The target was a DNA-binding PadR family transcriptional regulator from Bacillota.

Target sequence: MARKEFETLTPQMFYILLSLYQPRHGYEIMQEVATITNNEIQIGAGTLYTLLPRFEKEGYIELEDISKQKKTYVITKKGKEKLLLEKERMLQQIRLLEDVSHEI

Starting minibinder sequence: MKITTIELLKKIGQIGVDQLKNRPGYSFEDFKIDFIKLMKKYGLTDLSPEFLKYLFDIIENMFYDFKEAHDEGVELSEPQ

Co-folded model of the target and the binder:
Amino acid sequence: MARKEFETLTPQMFYILLSLYQPRHGYEIMQEVATITNNEIQIGAGTLYTLLPRFEKEGYIELEDISKQKKTYVITKKGKEKLLLEKERMLQQIRLLEDVSHEI
Amino acid sequence: MKITTIELLKKIGQIGVDQLKNRPGYSFEDFKIDFIKLMKKYGLTDLSPEFLKYLFDIIENMFYDFKEAHDEGVELSEPQ
């Protein structure tokens, strides 16, 4: 089961990683994503807890404080780089739209 | 009949939130029992040991996050 090395991020993935610029527990991730998106994106527990181990395996996030009872996640340098690549993709879309819609 | 991992975890998450609100002393052992019942309901009885460990590690993390939120007075909801 091969993964693309430059897989694009869904909006949910983007905001989960963004929320982890500070260390957070799982429920805090759900709260922060809702807050920063003005409730336009709400991450369900099924989605979140499926994605967290995948992000960890890809090296986008790591456990900062490990207890069996409580896990705190934080974004890695690799995860931040992934967000910046996604930003450049979005900026390219904006530039293309502006070029097409630019009228005198 | 057929259920995705995300839907299965959404359902157990809803059960966990409801049980934590309604049952003082609801434990991770109770949550595991509820998860096993849910898996049996959907016919998930022939999973590999590796996938079972993956699922149980996920629900353990979910439960203790929910329990901490509950104990701190945070209102829990299971969005879609």
């Amino acid at each position: 089961m091969a993964r693309k090395e430059f897989e694009t991020l869904t909006p949910q993935m983007f905001y989960i990683l963004l929320s982890l610029y500070q260390p957070r527990h799982g429920y805090e991730i759900m709260q922060e994503v809702a807050t920063i998106t003005n409730n336009e994106i709400q991450i369900g527990a099924g989605t979140l807890y499926t994605l967290l181990p995948r992000f960890e395996k890809e090296g986008y996030i790591e456990l900062e404080d490990i207890s069996k009872q409580k896990k705190t996640y934080v974004i890695t340098k690799k995860g931040k780089e992934k967000l910046l690549l996604e930003k450049e993709r979005m900026l390219q879309q904006i530039r293309l739209l502006e070029d097409v819609s630019h009228e005198i | 009949m057929k259920i995705t991992t995300i839907e299965l975890l959404k359902k157990i998450g809803q059960i966990g939130v409801d049980q934590l609100k309604n049952r003082p002393g609801y434990s991770f052992e109770d949550f595991k029992i509820d998860f096993i019942k849910l898996m049996k309901k959907y016919g998930l009885t022939d999973l590999s040991p590796e996938f079972l460990k993956y699922l149980f590690d996920i629900i353990e993390n979910m439960f203790y996050d929910f329990k901490e939120a509950h104990d701190e007075g945070v209102e829990l909801s299971e969005p879609q």

Nothing here was measured; all structures and outcomes are computed predictions.

Benchmarked against the starting design, the binder carrying F66→E ranked lower for predicted binding. F66, on the binder's third helix, had rested against target A45, whereas the glutamate variant could not be placed reliably. Trading an aromatic ring for a charge probably suited this nonpolar contact poorly.

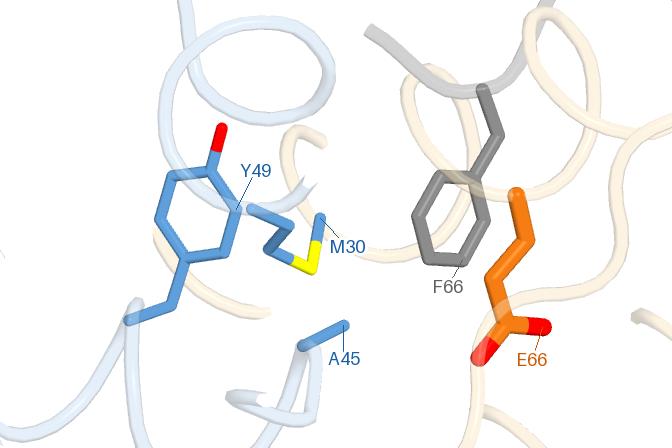
F66→E near target M30, A45 and Y49, with the old side chain in gray, the new one in orange and target residues in blue. The close-ups each come from a single predicted structure, whose polar contacts are dashed; the text goes by what most predictions agree on, which may be fewer bonds.

I6→L likely made the binder neither tighter nor looser than the starting design, according to the predictions. On the first helix, isoleucine had touched target G46 and T50; leucine met target T47 instead, while binder L9 picked up target T50. One nonpolar arrangement seemed about as serviceable as the other, and I6 stayed.

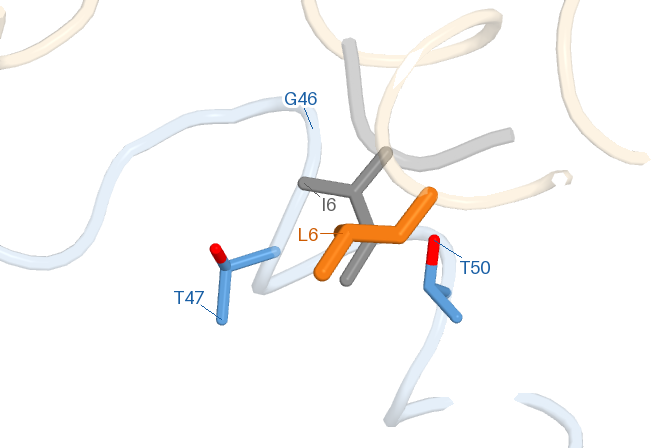
I6→L beside target G46, T47 and T50.

K10→D greatly strengthened predicted binding. The lysine, also on the first helix, had only grazed target G46. Aspartate settled against target G44 and hydrogen-bonded to the backbone of target A45 and G46. These residues begin a helix, where exposed backbone NH groups typically welcome a carboxylate. That plausibly outweighed losses elsewhere, including the salt bridge from binder E60 to target K68. This candidate became the best design so far.

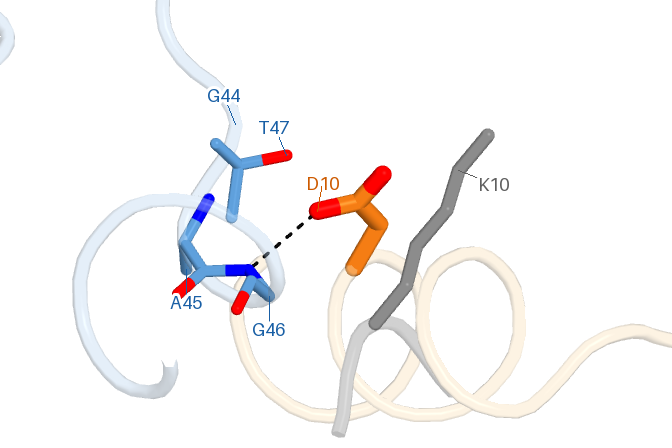
K10→D with target G44, A45, G46 and T47.

Next came G13→S + V17→I, which tended to worsen modelled binding severely. Both first-helix positions had made only marginal contact, G13 with target A45 and V17 with target Y27. Serine remained marginal and isoleucine held no lasting contact, but the binder shifted and its D10 lost the bond to target A45. Added bulk may have displaced the helix, though neither substitution could be blamed alone.

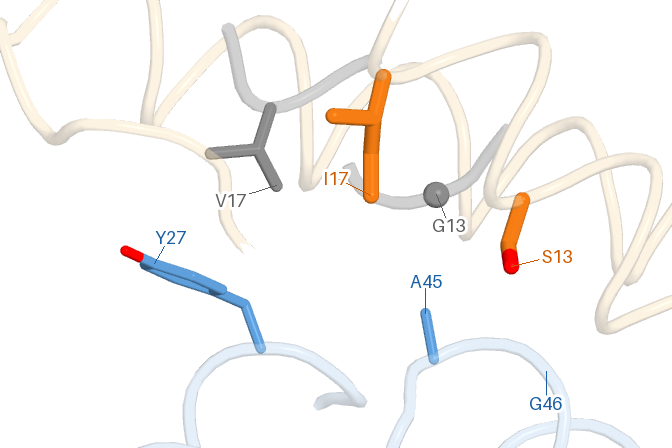
G13→S + V17→I near target Y27, A45 and G46.

In the presence of D65→E, computed binding appeared diminished relative to the best design so far. On the third helix, aspartate had lain against target Y49 and hydrogen-bonded to it. Glutamate still touched that ring but bonded instead to target Y73 and the target G26 backbone, while binder E68 lost contact with target H25. The longer side chain perhaps fitted the site less comfortably.

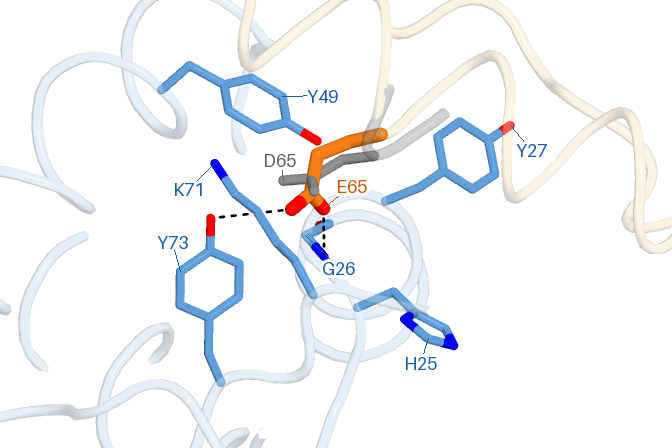
D65→E among target H25, G26, Y49 and Y73.

By the model's reckoning, the D65→S variant was a stronger binder than the best design so far. Serine kept the hydrogen bond to target Y49, nestled against and bonded to target H25, and reached the backbone of target G26 and Y27. Binder Y64 also gained contact with target Q69 and K70. A compact, neutral hydroxyl apparently matched these polar groups better than either acid. S65 was carried forward with D10.

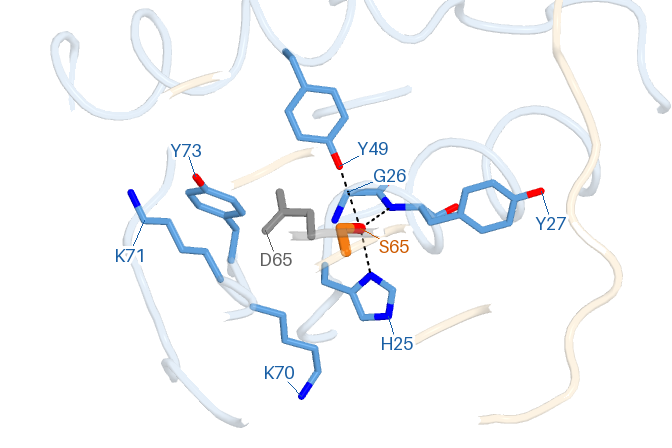
D65→S among target H25, G26, Y27 and Y49.

Set against the best design so far, the Y64→Q variant ranked far lower for predicted binding. This third-helix tyrosine had hydrogen-bonded to target Q69 and lain along both it and target K70; glutamine touched target K71 instead. The broad ring probably covered these long side chains in a way a flexible amide could not, and a new salt bridge from binder E72 to target K70 did not compensate.

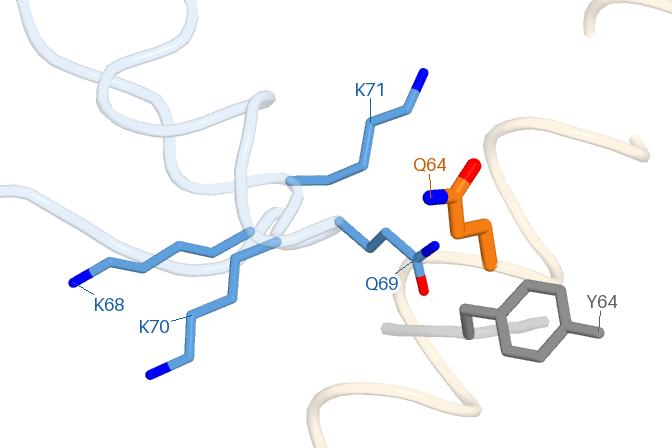
Y64→Q beside target Q69, K70 and K71.

M62→F was predicted to make the binder much looser than the best design so far. Both side chains leaned on target Y49 from the third helix, and the changes elsewhere, including lost contact between binder P79 and target M30, did not clearly explain so large a drop. A rigid ring may have been harder to accommodate than pliable methionine.

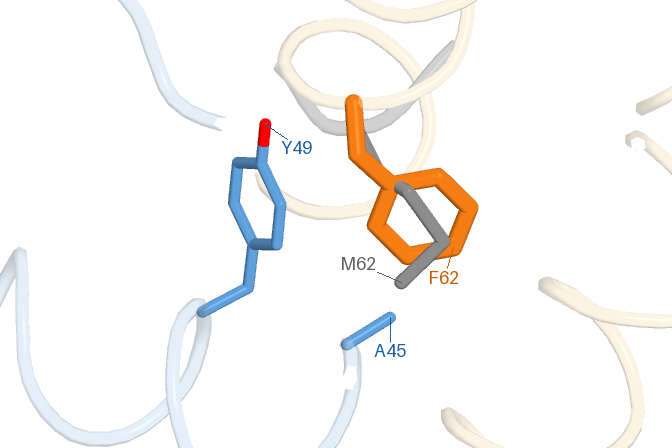
M62→F next to target A45 and Y49.

D10→N + Y64→Q sharply weakened predicted binding. Asparagine preserved the backbone bonds to target A45 and G46 and extended them to target T47, but glutamine scarcely reached target Q69, which tyrosine had held. Because Y64→Q had already fared badly alone, this candidate did not show whether binder position 10 needed its charge.

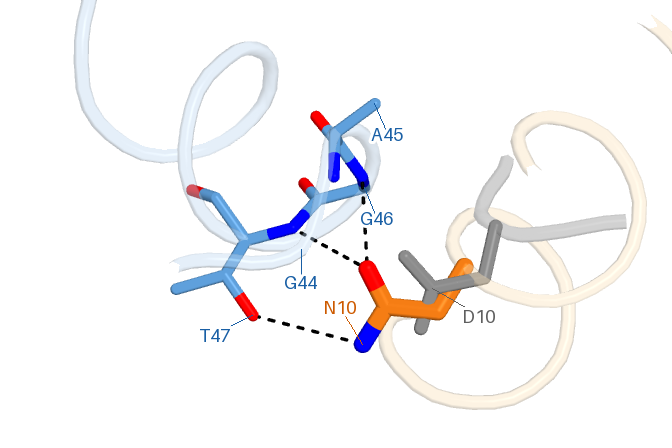
D10→N with target G44, A45, G46 and T47.

Then came E75→F, which tended to leave modelled binding alone. In the binder's tail loop, phenylalanine lay against target Y27, which glutamate had only brushed. However, the backbone of binder S77 lost its hydrogen bond to that same tyrosine, and binder P79 left target M30. Gains and losses may have cancelled, and E75 was retained.

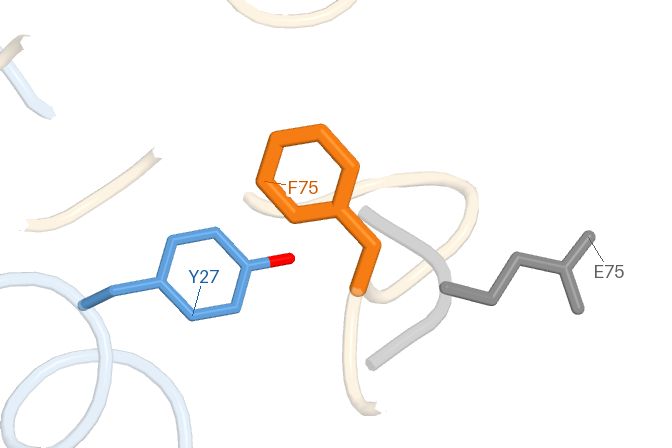
E75→F beside target Y27.

With S65→L + F66→W present, computed binding appeared greatly diminished. Leucine replaced serine's hydrogen bonds with nonpolar contact against target G26, Y27, M30 and Y49. Tryptophan, like phenylalanine, touched target Y27 and M30, but met target A45 in place of Y49. Binder D10 also lost its bonds to the target backbone, suggesting that the combined bulk disturbed the first helix's hold as well.

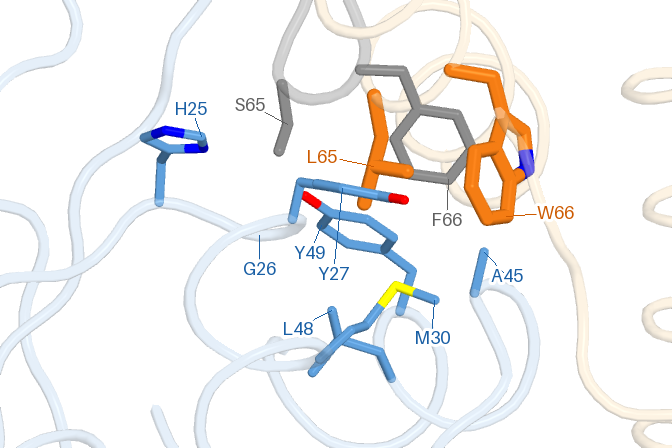
S65→L + F66→W among target G26, Y27, M30, A45 and Y49.

As the model judged it, the I58→A + E68→A variant was a stronger binder than the best design so far. Both substitutions trimmed third-helix side chains. A58 largely gave up isoleucine's contact with target Y49, while A68 still touched target K70, as glutamate had. Binder L9 now reached target Y49 and binder Y54 met target P53, although binder Y64 left target K70. Smaller side chains may have let the helices settle differently, but their separate contributions were unknown. Both were carried forward.

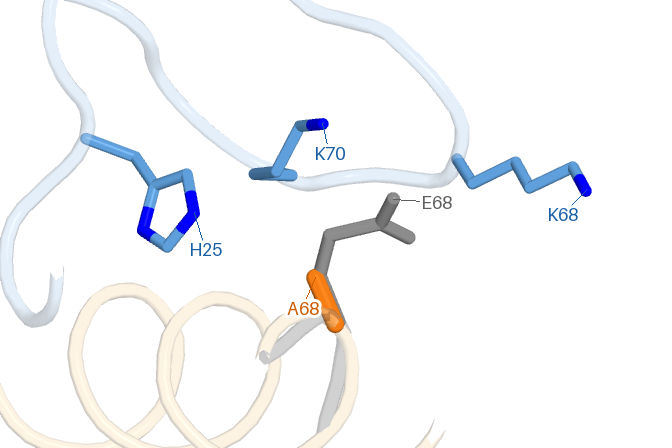
E68→A near target H25, K68 and K70.

Compared with that new best design, the E60→Y + S65→A variant ranked lower for predicted binding. On the third helix, tyrosine made fuller contact with target Q69 than glutamate had. Alanine sat against target H25 and G26 without serine's hydrogen bonds, and binder N61 lost its bond to target Y73. The missing hydroxyl was a plausible cause, though neither substitution was tried alone.

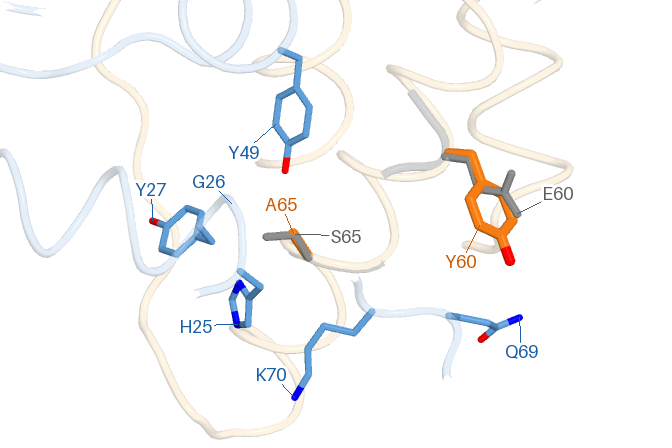
E60→Y + S65→A with target H25, G26, Y49 and Q69.

S65→N was expected to leave the binder far looser than the best design so far. Asparagine pressed against target H25, G26 and Y49 and still bonded to the last, but lost serine's hydrogen bonds to target H25 and the backbone of target G26 and Y27. Polarity alone seemed insufficient; the larger amide probably could not reproduce the hydroxyl's geometry.

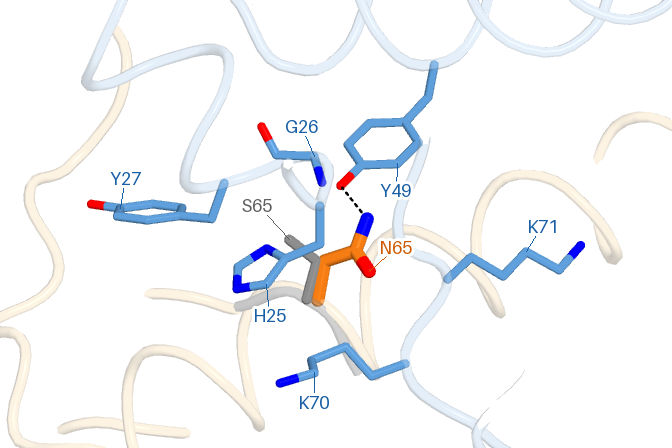
S65→N among target H25, G26, Y27 and Y49.

A58→K weakened modelled binding. Where alanine had hardly met target Y49, lysine lay against it and hydrogen-bonded to its backbone. Yet binder L9 lost target Y49 and binder Y54 lost target P53, the contacts that had arrived with the paired alanines. A long side chain here may have cost its neighbours more than it contributed.

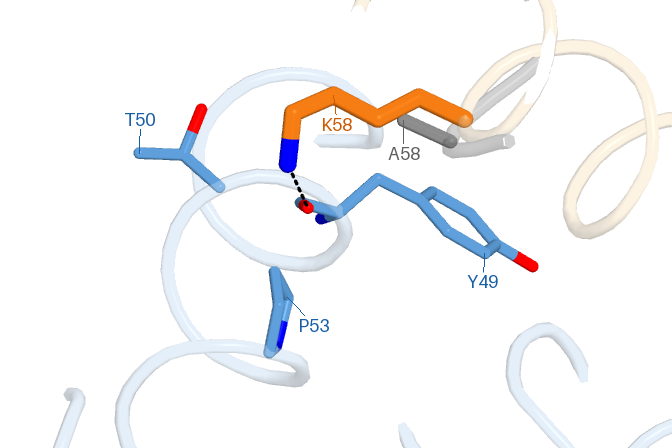
A58→K near target Y49, T50 and P53.

Another candidate carried E60→Q, which tended to leave predicted binding where it was. Glutamine formed a hydrogen bond with target Q69, which glutamate had merely skimmed, while binder P79 lost target M30. A surface hydrogen bond competes with water and may have added little. E60 was kept.

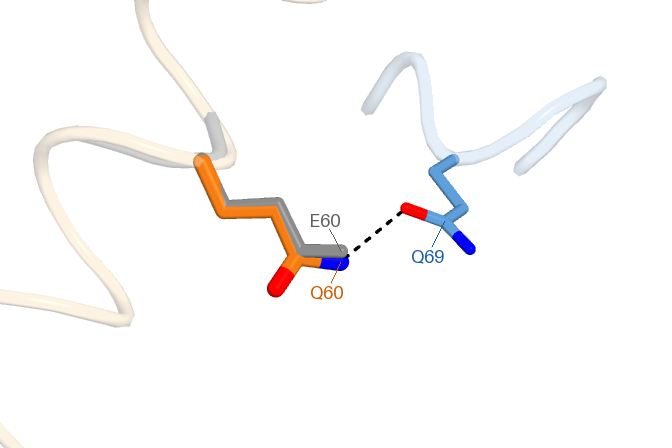
E60→Q beside target Q69.

With S65→T in place, computed binding appeared reduced. Threonine touched target H25 and K70 and kept the hydrogen bond to target Y49, but not those to target H25 or the backbone of target G26 and Y27. Binder N61 also lost its bond to target Y73. The extra methyl group probably kept the hydroxyl from sitting as serine's had.

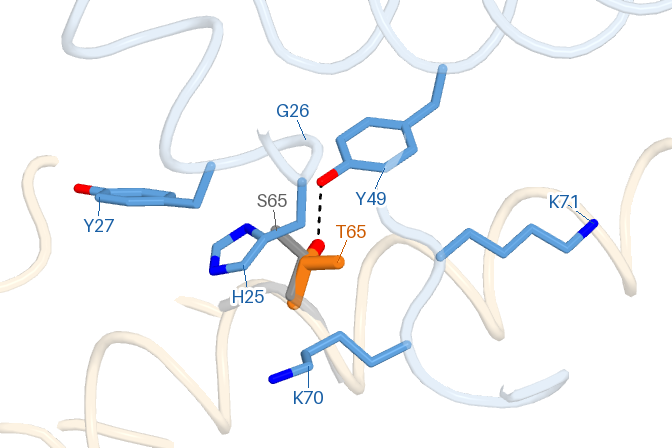
S65→T among target H25, G26, Y27, Y49 and K70.

The best design overall carried K10→D + I58→A + D65→S + E68→A and ranked far above the start for predicted binding, with a confidently modelled interface.

Final sequence: MKITTIELLDKIGQIGVDQLKNRPGYSFEDFKIDFIKLMKKYGLTDLSPEFLKYLFDAIENMFYSFKAAHDEGVELSEPQ

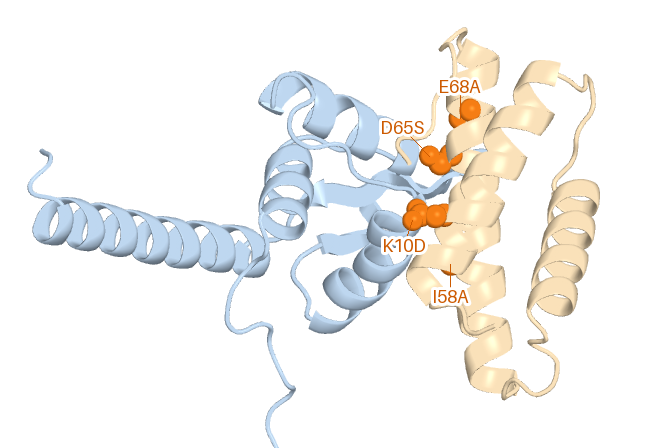
The whole final complex, with the target in pale blue, the binder in pale orange and side chains that differ from the start as orange spheres.

The predictions favored short polar side chains that reached the target's backbone. At binder position 10, aspartate engaged the helix start at target A45 and G46. At binder position 65, serine linked target H25 and Y49 with the backbone of target G26 and Y27, and it outranked aspartate, glutamate, asparagine and threonine. Around that serine, the favored binder had a tyrosine at 64 against target Q69, a flexible methionine at 62 against target Y49 and a nonpolar phenylalanine at 66 against target Y27 and M30, while its N61 bonded to target Y73. Alanines at binder positions 58 and 68 were favored as a pair.

On the binder, the predictions argued against lysine at 10 or 58, phenylalanine at 62, glutamine at 64, glutamate at 66, and enlarging 13 and 17 or 65 and 66 together. Positions 6, 60 and 75 tolerated the single substitutions tried, but their new contacts brought no predicted gain.